# A two-helix minibinder on a MaoC family dehydratase

## The target surface and the starting design

The binder covers a patch of a bacterial MaoC family dehydratase built mostly from neighbouring β-strands, with several loops along its edge. The patch is mixed in character: aliphatic side chains form greasy ground, while acidic and basic residues lie among them and around the rim. No assay is run here; the structures and the effects on binding alike are computed by a model.

Target sequence: MERSIRIGQCASMRRTITEADVVLFAAITGDQNSVHIDELAARESRFGRRIAHGMLAAGLISAVLGMHLPGPGTIYLKQTLNFRKPIYVNDTVTTRVEVIGLREDKPIATLLTTVTNQDGVVVVDGESLVYCDQCRIDGSDPARPESTGQ

The starting design is an 88-residue minibinder that lays two helices, joined by a loop, across this patch.

Starting design: GGEERRRKEERVDEILQQVYALIEELGEALHGNKKADKQDEKDFNKGVDMMYDILDAIDNPEVPLEKIEKMFEEYVRVVKKRIKKLRQ

This is the structural model for those sequences.
């Protein structure tokens, strides 16, 4: 059996975070902090404009993991997050994941996770630990030949 | 003071962008090289370790910018050398 995931492999998704996204997230989670929903309060804040919830943007990491890499069947085990900069309403962010570790004894991968805005600024970073059958190390990868250095 | 902290923050933002861009490029080079072996994976892991050393230094308020700059310069040198090797 051949695994489909290799160290160095990456995936990304781009998304404009809209007012509708923020309002929906606030409604679903109950996080109605005024900096997310009240433009006058946000204008008076240190942010100057409404910001997305940090956890909304971090949820985009979950989407890349579950939809693209490792993809369907991925089970989320752990996520670290650093909220480095605010994400403003209508920012366009790119969420990127990169395989930086694969365990030999279990189908568990470590992925570097980053979210960058339209200006290339890192707004969120961290790493995820996931379980997935695609992460199992037990044979050659059908998409990539083995190294000739073996 | 405050101006020094603002300058450090701006430079750190630039360093972070480049640190992540380079480890991503290294990963792409590794993944794209059909002849990459276990030693190349170990060299990639060294790059990841260096990246985390820089991230830890950035998160430590006692670490001066000059030290972070030196760590970053060595990281760039090592990682770019690995990328070049993988793309030959």
């Amino acid at each position: 059996m051949e695994r489909s995931i290799r160290i160095g492999q990456c995936a990304s998704m781009r998304r404009t975070i809209t007012e509708a996204d923020v309002v929906l997230f606030a409604a679903i989670t109950g996080d109605q902090n005024s900096v997310h929903i009240d433009e006058l309060a946000a204008r008076e804040s240190r942010f100057g404009r409404r910001i997305a919830h940090g956890m909304l943007a971090a949820g985009l990491i979950s989407a890349v993991l579950g939809m693209h890499l490792p993809g369907p069947g991925t089970i989320y085990l752990k996520q670290t997050l650093n909220f480095r900069k605010p994400i403003y309403v209508n920012d366009t962010v790119t969420t990127r994941v990169e395989v930086i570790g694969l365990r030999e004894d279990k189908p568990i991968a470590t992925l570097l996770t980053t979210v960058t805005n339209q200006d290339g600024v890192v707004v969120v970073d961290g790493e995820s630990l996931v379980y997935c059958d695609q992460c199992r190390i037990d044979g050659s990868d059908p998409a990539r030949p083995e190294s000739t250095g073996q | 003071g405050g101006e020094e902290r603002r300058r450090k923050e701006e430079r750190v933002d630039e360093i972070l962008q480049q640190v992540y861009a380079l480890i991503e490029e290294l990963g792409e080079a590794l993944h794209g090289n059909k002849k990459a072996d276990k030693q190349d994976e170990k060299d990639f892991n060294k790059g990841v370790d260096m990246m985390y050393d820089i991230l830890d230094a950035i998160d430590n308020p006692e670490v001066p910018l000059e030290k972070i700059e030196k760590m970053f310069e060595e990281y760039v040198r090592v990682v770019k050398k690995r990328i070049k090797k993988l793309r030959q």

In the starting model, helix 1 of the binder places Y20 over the target's L112, T114, V122 and D125, and L30 against I7. Helix 2 sets F44, V48 and M51 on the aliphatic strand residues I7, I100 and L112. Salt bridges surround this core, among them binder D13 with target K85 and binder D59 with target R84.

## The first helix and the loop

The first variant carries H31→Y, late in helix 1. The histidine packs on the target's R6 and Q9, and its backbone hydrogen-bonds to R6. For this variant, the predicted binding affinity declines sharply, and the best design so far stays in place. The model finds no reliable placement for Y31, so its contacts cannot be read; tyrosine's greater bulk may suit this loop edge poorly.

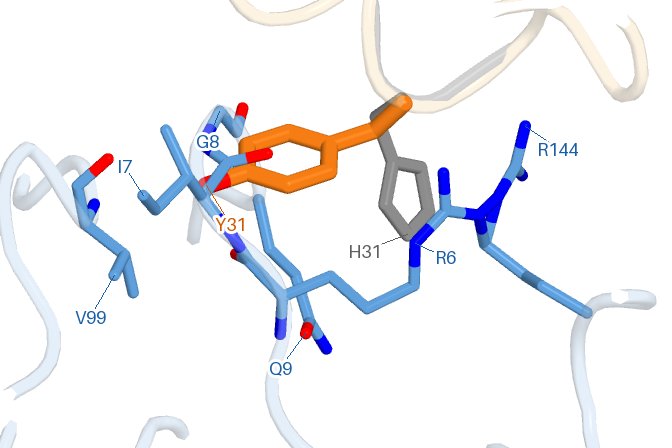
The H31→Y substitution near target residues R6 and Q9, with the old side chain in gray, the new one in orange and the target's residues in blue. Throughout, dashed lines are the polar contacts of just the one model drawn; the text goes by what most predictions agree on, which may be fewer bonds.

A36→V lies in the loop between the helices, where the alanine has no steady contact with the target. Modelled in complex with the target, the variant is seemingly a much weaker binder and is not carried forward. Its pose is uncertain, and the contacts do not explain the drop, since A36 makes none to lose.

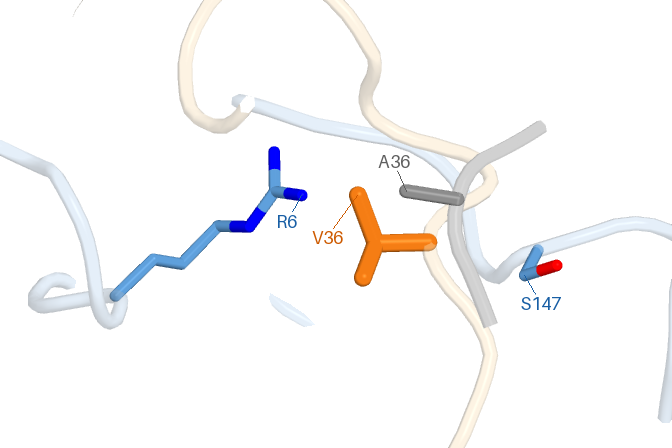
The A36→V substitution in the binder's loop, with target residues R6 and S147.

E24→Y changes the middle of helix 1. The glutamate packs on the target's R96 and forms a salt bridge with it. The model's call is far worse than the best design so far, which is retained. No dependable pose emerges for Y24. One possible reason is size: a bulky aromatic ring replaces a slimmer side chain close to the strands.

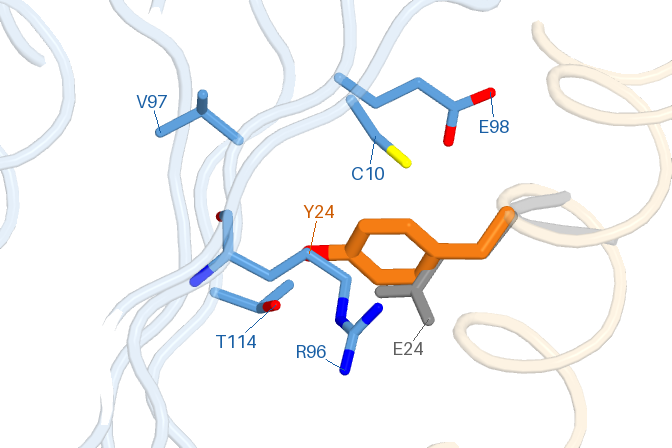
The E24→Y substitution beside target residues R96 and E98.

## The second helix over the strands

V48→I adds a single carbon to a side chain in helix 2 that packs on the target's I100. The predicted affinity conferred by V48→I trails that of the best design so far, which remains the reference. The new contacts are not resolved with confidence. Polarity is unchanged, so the extra bulk may be what this position tolerates poorly.

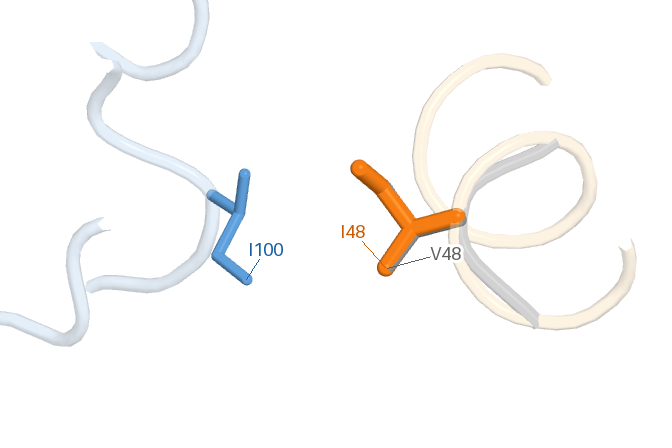
The V48→I substitution facing target residue I100.

F44→H falls near the start of helix 2, where the phenylalanine packs on the target's I7 and I100. The substitution seems, in the model, to leave affinity about intact, and the best design so far is kept. H44 still packs on both residues and adds a hydrogen bond to E98. Elsewhere, binder E41 gains packing on I7 while Q17 loses its packing on V121. The new polar contact may roughly offset the loss of a greasier ring.

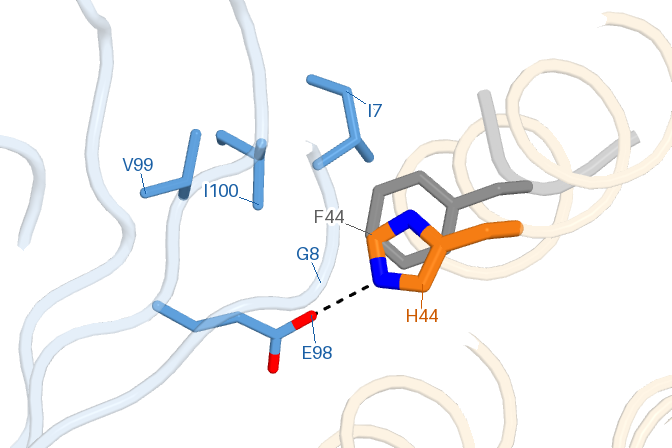
The F44→H substitution among target residues I7, E98 and I100.

K38→Y sits at the beginning of helix 2, where the lysine forms a salt bridge with the target's E104. By the prediction, the variant is likely to bind far less avidly than the best design so far, so K38 stays. The model cannot settle the position of Y38. Tyrosine is neutral and cannot restore the salt bridge, though that loss alone may not account for so large a drop.

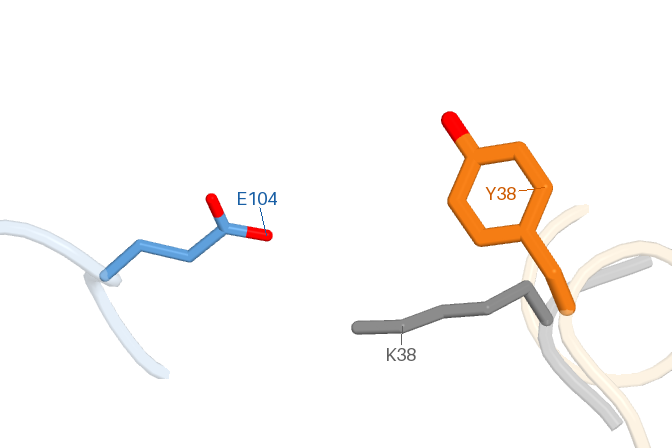
The K38→Y substitution near target residue E104.

L55→D is further along helix 2, where the leucine makes only marginal contact with the target's R84. For this variant, the predicted affinity declines plainly, and the substitution is dropped. No trustworthy pose shows whether D55 engages R84. With so little target contact at stake, the leucine may matter more to the binder's own packing, where a charged side chain would be a poor replacement.

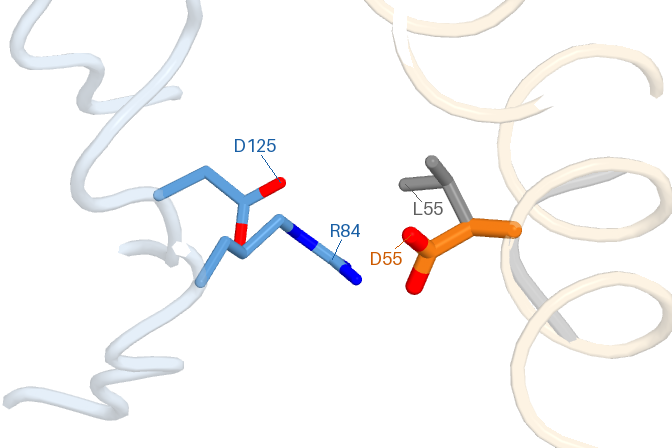
The L55→D substitution near target residues R84 and D125.

M51→V shortens a side chain in helix 2 that packs on the target's L112. Modelled in complex with the target, the variant is seemingly a much weaker binder, and the methionine is retained. The placement of V51 is unreliable; valine, though also greasy, may be too short to fill the same space.

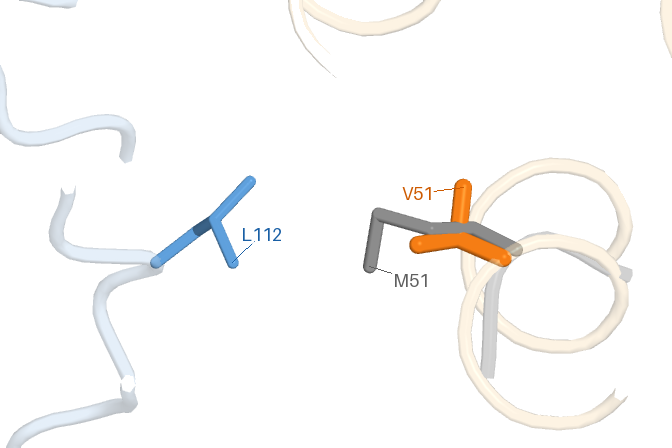
The M51→V substitution facing target residue L112.

Y52→K replaces an aromatic side chain in helix 2 that packs on the target's I100 and hydrogen-bonds to E127. The model's call is better, and this variant becomes the best design so far. K52 gives up those contacts for a salt bridge with E127, while Q17 loses its packing on V121. The likely gain is charge pairing: a positive side chain now meets the target's acid.

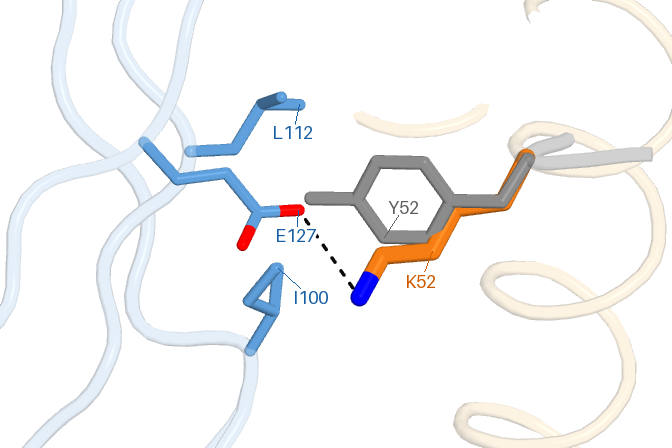
The Y52→K substitution with target residues I100 and E127.

F44→Y returns to the start of helix 2, now with K52 present. Here the phenylalanine packs on the target's I7, G8 and I100. The predicted affinity conferred by F44→Y exceeds that of the best design so far, so the tyrosine is carried forward. Y44 keeps all three packing contacts, and its side chain adds hydrogen bonds to E98 and to the backbone of V99. Retaining an aromatic ring while gaining polar contacts plausibly explains the improvement.

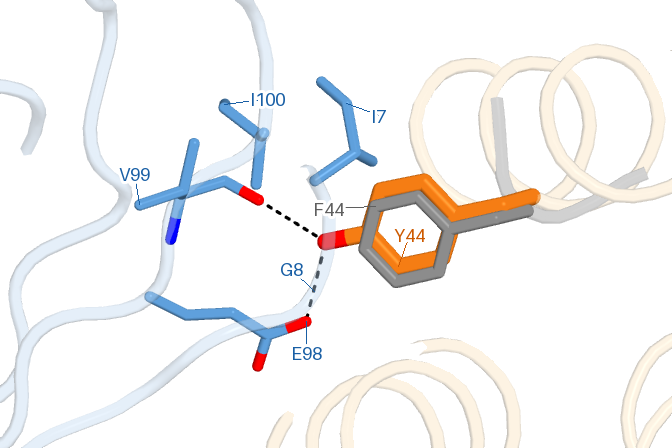
The F44→Y substitution among target residues I7, G8, E98, V99 and I100.

K38→Y is tried again in this new background, where the lysine no longer holds a steady contact with the target. The substitution seems, in the model, to diminish affinity greatly, and K38 is kept. Y38 again lacks a confident placement. Because no salt bridge is present to lose this time, the contacts leave the result unexplained.

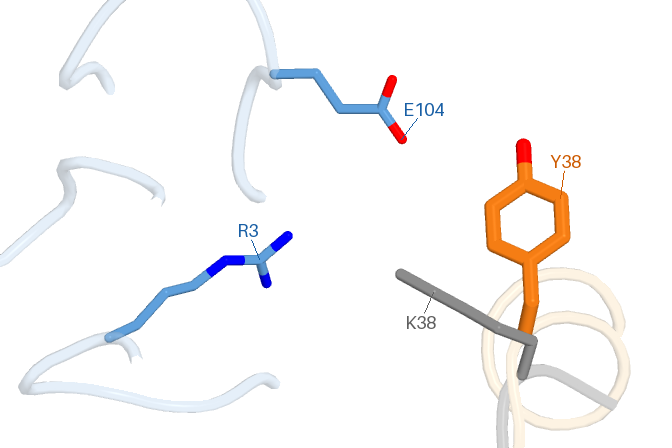
The K38→Y substitution in the updated binder, with target residues R3 and E104.

L55→P revisits a leucine that makes only slight contact with the target's R84 and D125. The variant is likely, by the prediction, to bind far less avidly than the best design so far, and it is set aside. The model gives no dependable pose. Proline generally disrupts the interior of a helix, so damage to the binder's own shape is a reasonable suspicion.

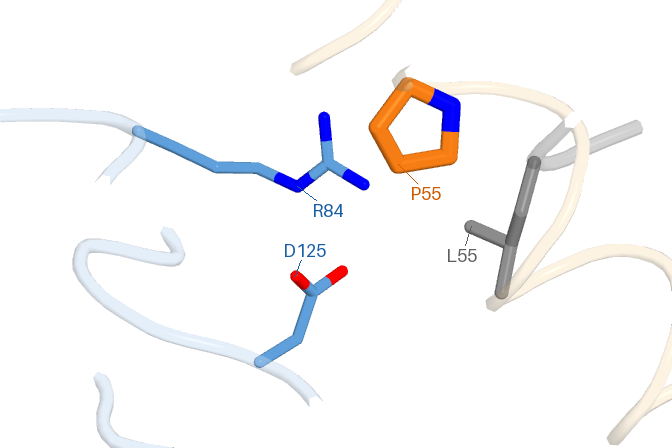
The L55→P substitution near target residues R84 and D125.

## The first helix over strands and loops

Y20→F removes only a hydroxyl group from helix 1. The tyrosine packs on the target's L112, T114, V122 and D125, and hydrogen-bonds to D125. For this variant, the predicted affinity declines plainly, so Y20 stays. F20 keeps all the packing but loses the hydrogen bond, and L16 loses its packing on R84. The missing polar contact with D125 probably contributes.

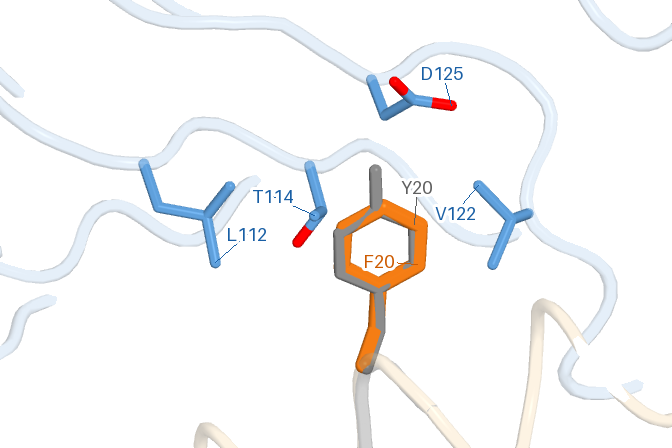
The Y20→F substitution with target residues L112, T114, V122 and D125.

E9→F lies near the start of helix 1, where the glutamate has no steady contact with the target. Modelled in complex with the target, the variant is seemingly a weaker binder and is not adopted. F9 makes no steady contact either, so the interface offers no explanation.

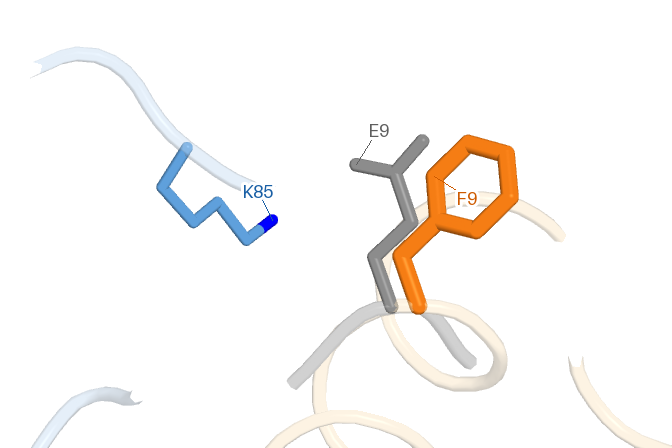
The E9→F substitution, with target residue K85.

Y20→K exchanges the same tyrosine, with its packing and its hydrogen bond to D125, for a long, positively charged chain. The model's call is far worse, and Y20 is retained. K20 has no confident pose. A positive charge might be expected to suit D125, but lysine lacks the aromatic ring that covers the neighbouring residues, which may cost more.

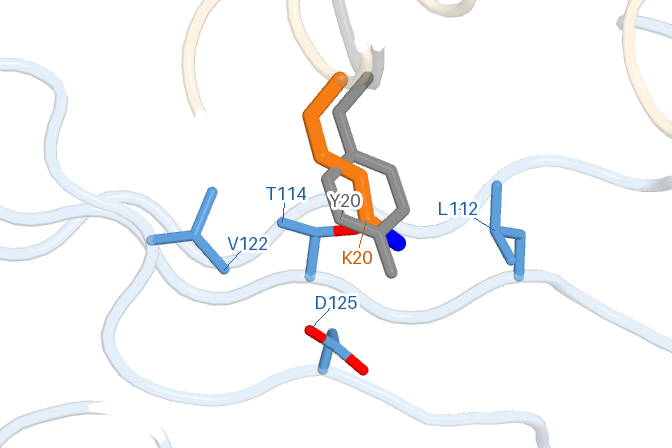
The Y20→K substitution with target residues L112, T114, V122 and D125.

L16→I reshapes a greasy side chain in helix 1 that packs on the target's R84. The predicted affinity conferred by L16→I about equals that of the best design so far, and the leucine is kept. I16 still packs on R84 and adds V122, while Y44 loses its packing on G8. The two side chains are alike in size and polarity, which fits the small effect.

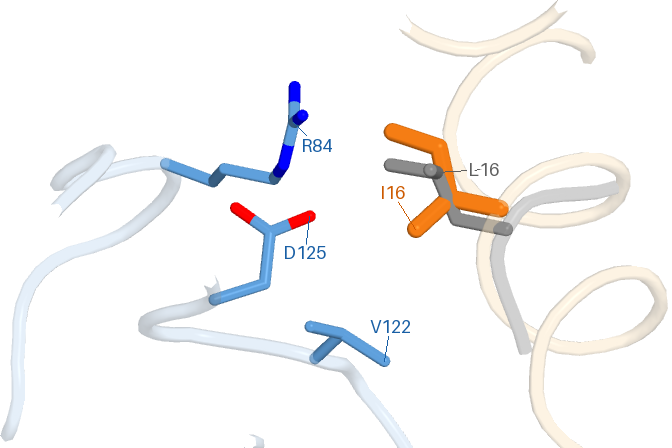
The L16→I substitution with target residues R84 and V122.

G27→A adds one methyl group to helix 1, where the glycine only grazes the target's G8 and E98. The substitution seems, in the model, to diminish affinity plainly, so G27 remains. A27 packs on both residues, yet this added contact brings no predicted benefit; the helix may sit too close here to welcome even a methyl group.

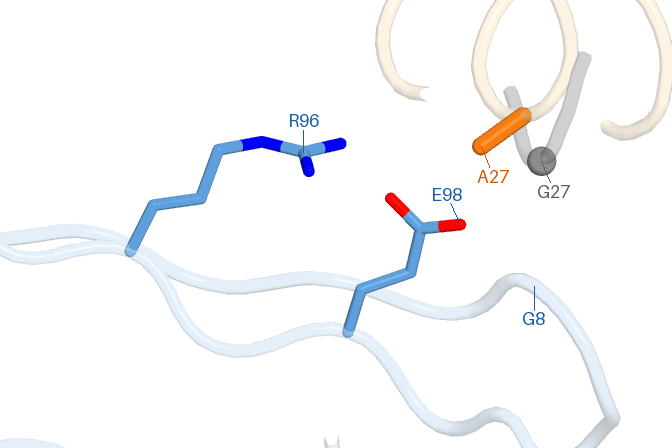
The G27→A substitution near target residues G8 and E98.

E24→A trims the glutamate that packs on the target's R96 and forms a salt bridge with it. The variant is likely, by the prediction, to bind more avidly than the best design so far, and it takes over that role. A24 only grazes R96 and E98, and the salt bridge is gone. A small side chain may simply fit better here, and the target's own acid E98 is nearby, so removing a negative charge may also help.

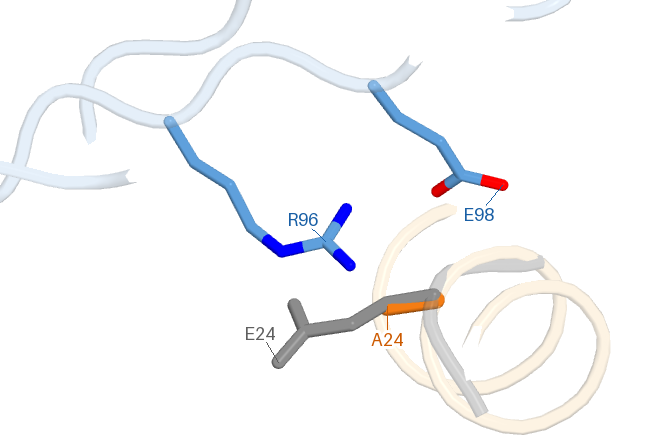
The E24→A substitution beside target residues R96 and E98.

## The final complex

The last variant is the overall best. It combines Y52→K, F44→Y and E24→A, and is predicted to bind far better than the starting design.

Final design: GGEERRRKEERVDEILQQVYALIAELGEALHGNKKADKQDEKDYNKGVDMMKDILDAIDNPEVPLEKIEKMFEEYVRVVKKRIKKLRQ

In its confidently modelled interface, binder E28 forms a salt bridge with target R96, a contact absent from the starting model.

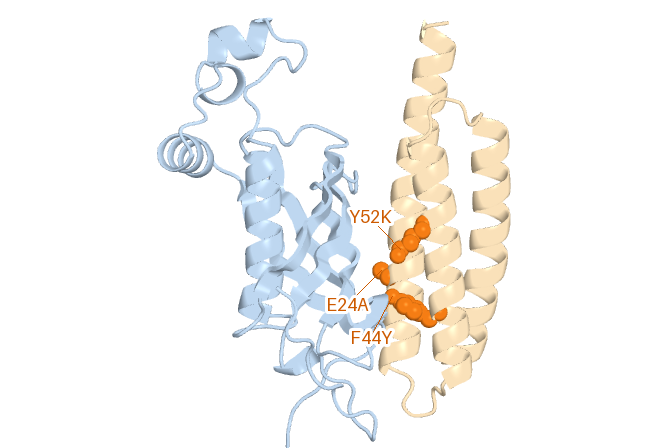
The whole final complex, with the target in pale blue, the binder in pale orange and the side chains that differ from the starting design as orange spheres.

## What this target wants from a binder

The predictions favor a greasy core with polar groups placed precisely at its edges. Over L112, T114, V122 and D125, position 20 wants tyrosine: both its ring and its hydroxyl appear useful. Position 44 favors an aromatic ring that also hydrogen-bonds to E98 and the V99 backbone; histidine, tested in an earlier background, only holds level. Positions 48 and 51 favor the original valine and methionine against I100 and L112, and position 16 accepts either leucine or isoleucine.

Charge helps where it finds a partner. Lysine at 52 suits E127, whereas position 24, close to both R96 and E98, favors alanine over glutamate and disfavors tyrosine. The acids at 13, 28 and 59 pair with K85, R96 and R84 in the final model, but none is tested by substitution.

The predictions also warn against bulk at 24, 27 and 31, and against altering L55 or K38, even though their contacts with the target are slight or inconstant. The losses at positions 9 and 36, which lack steady target contacts, remain unexplained; they are a reminder that a binder's contacts do not account for everything the model penalizes.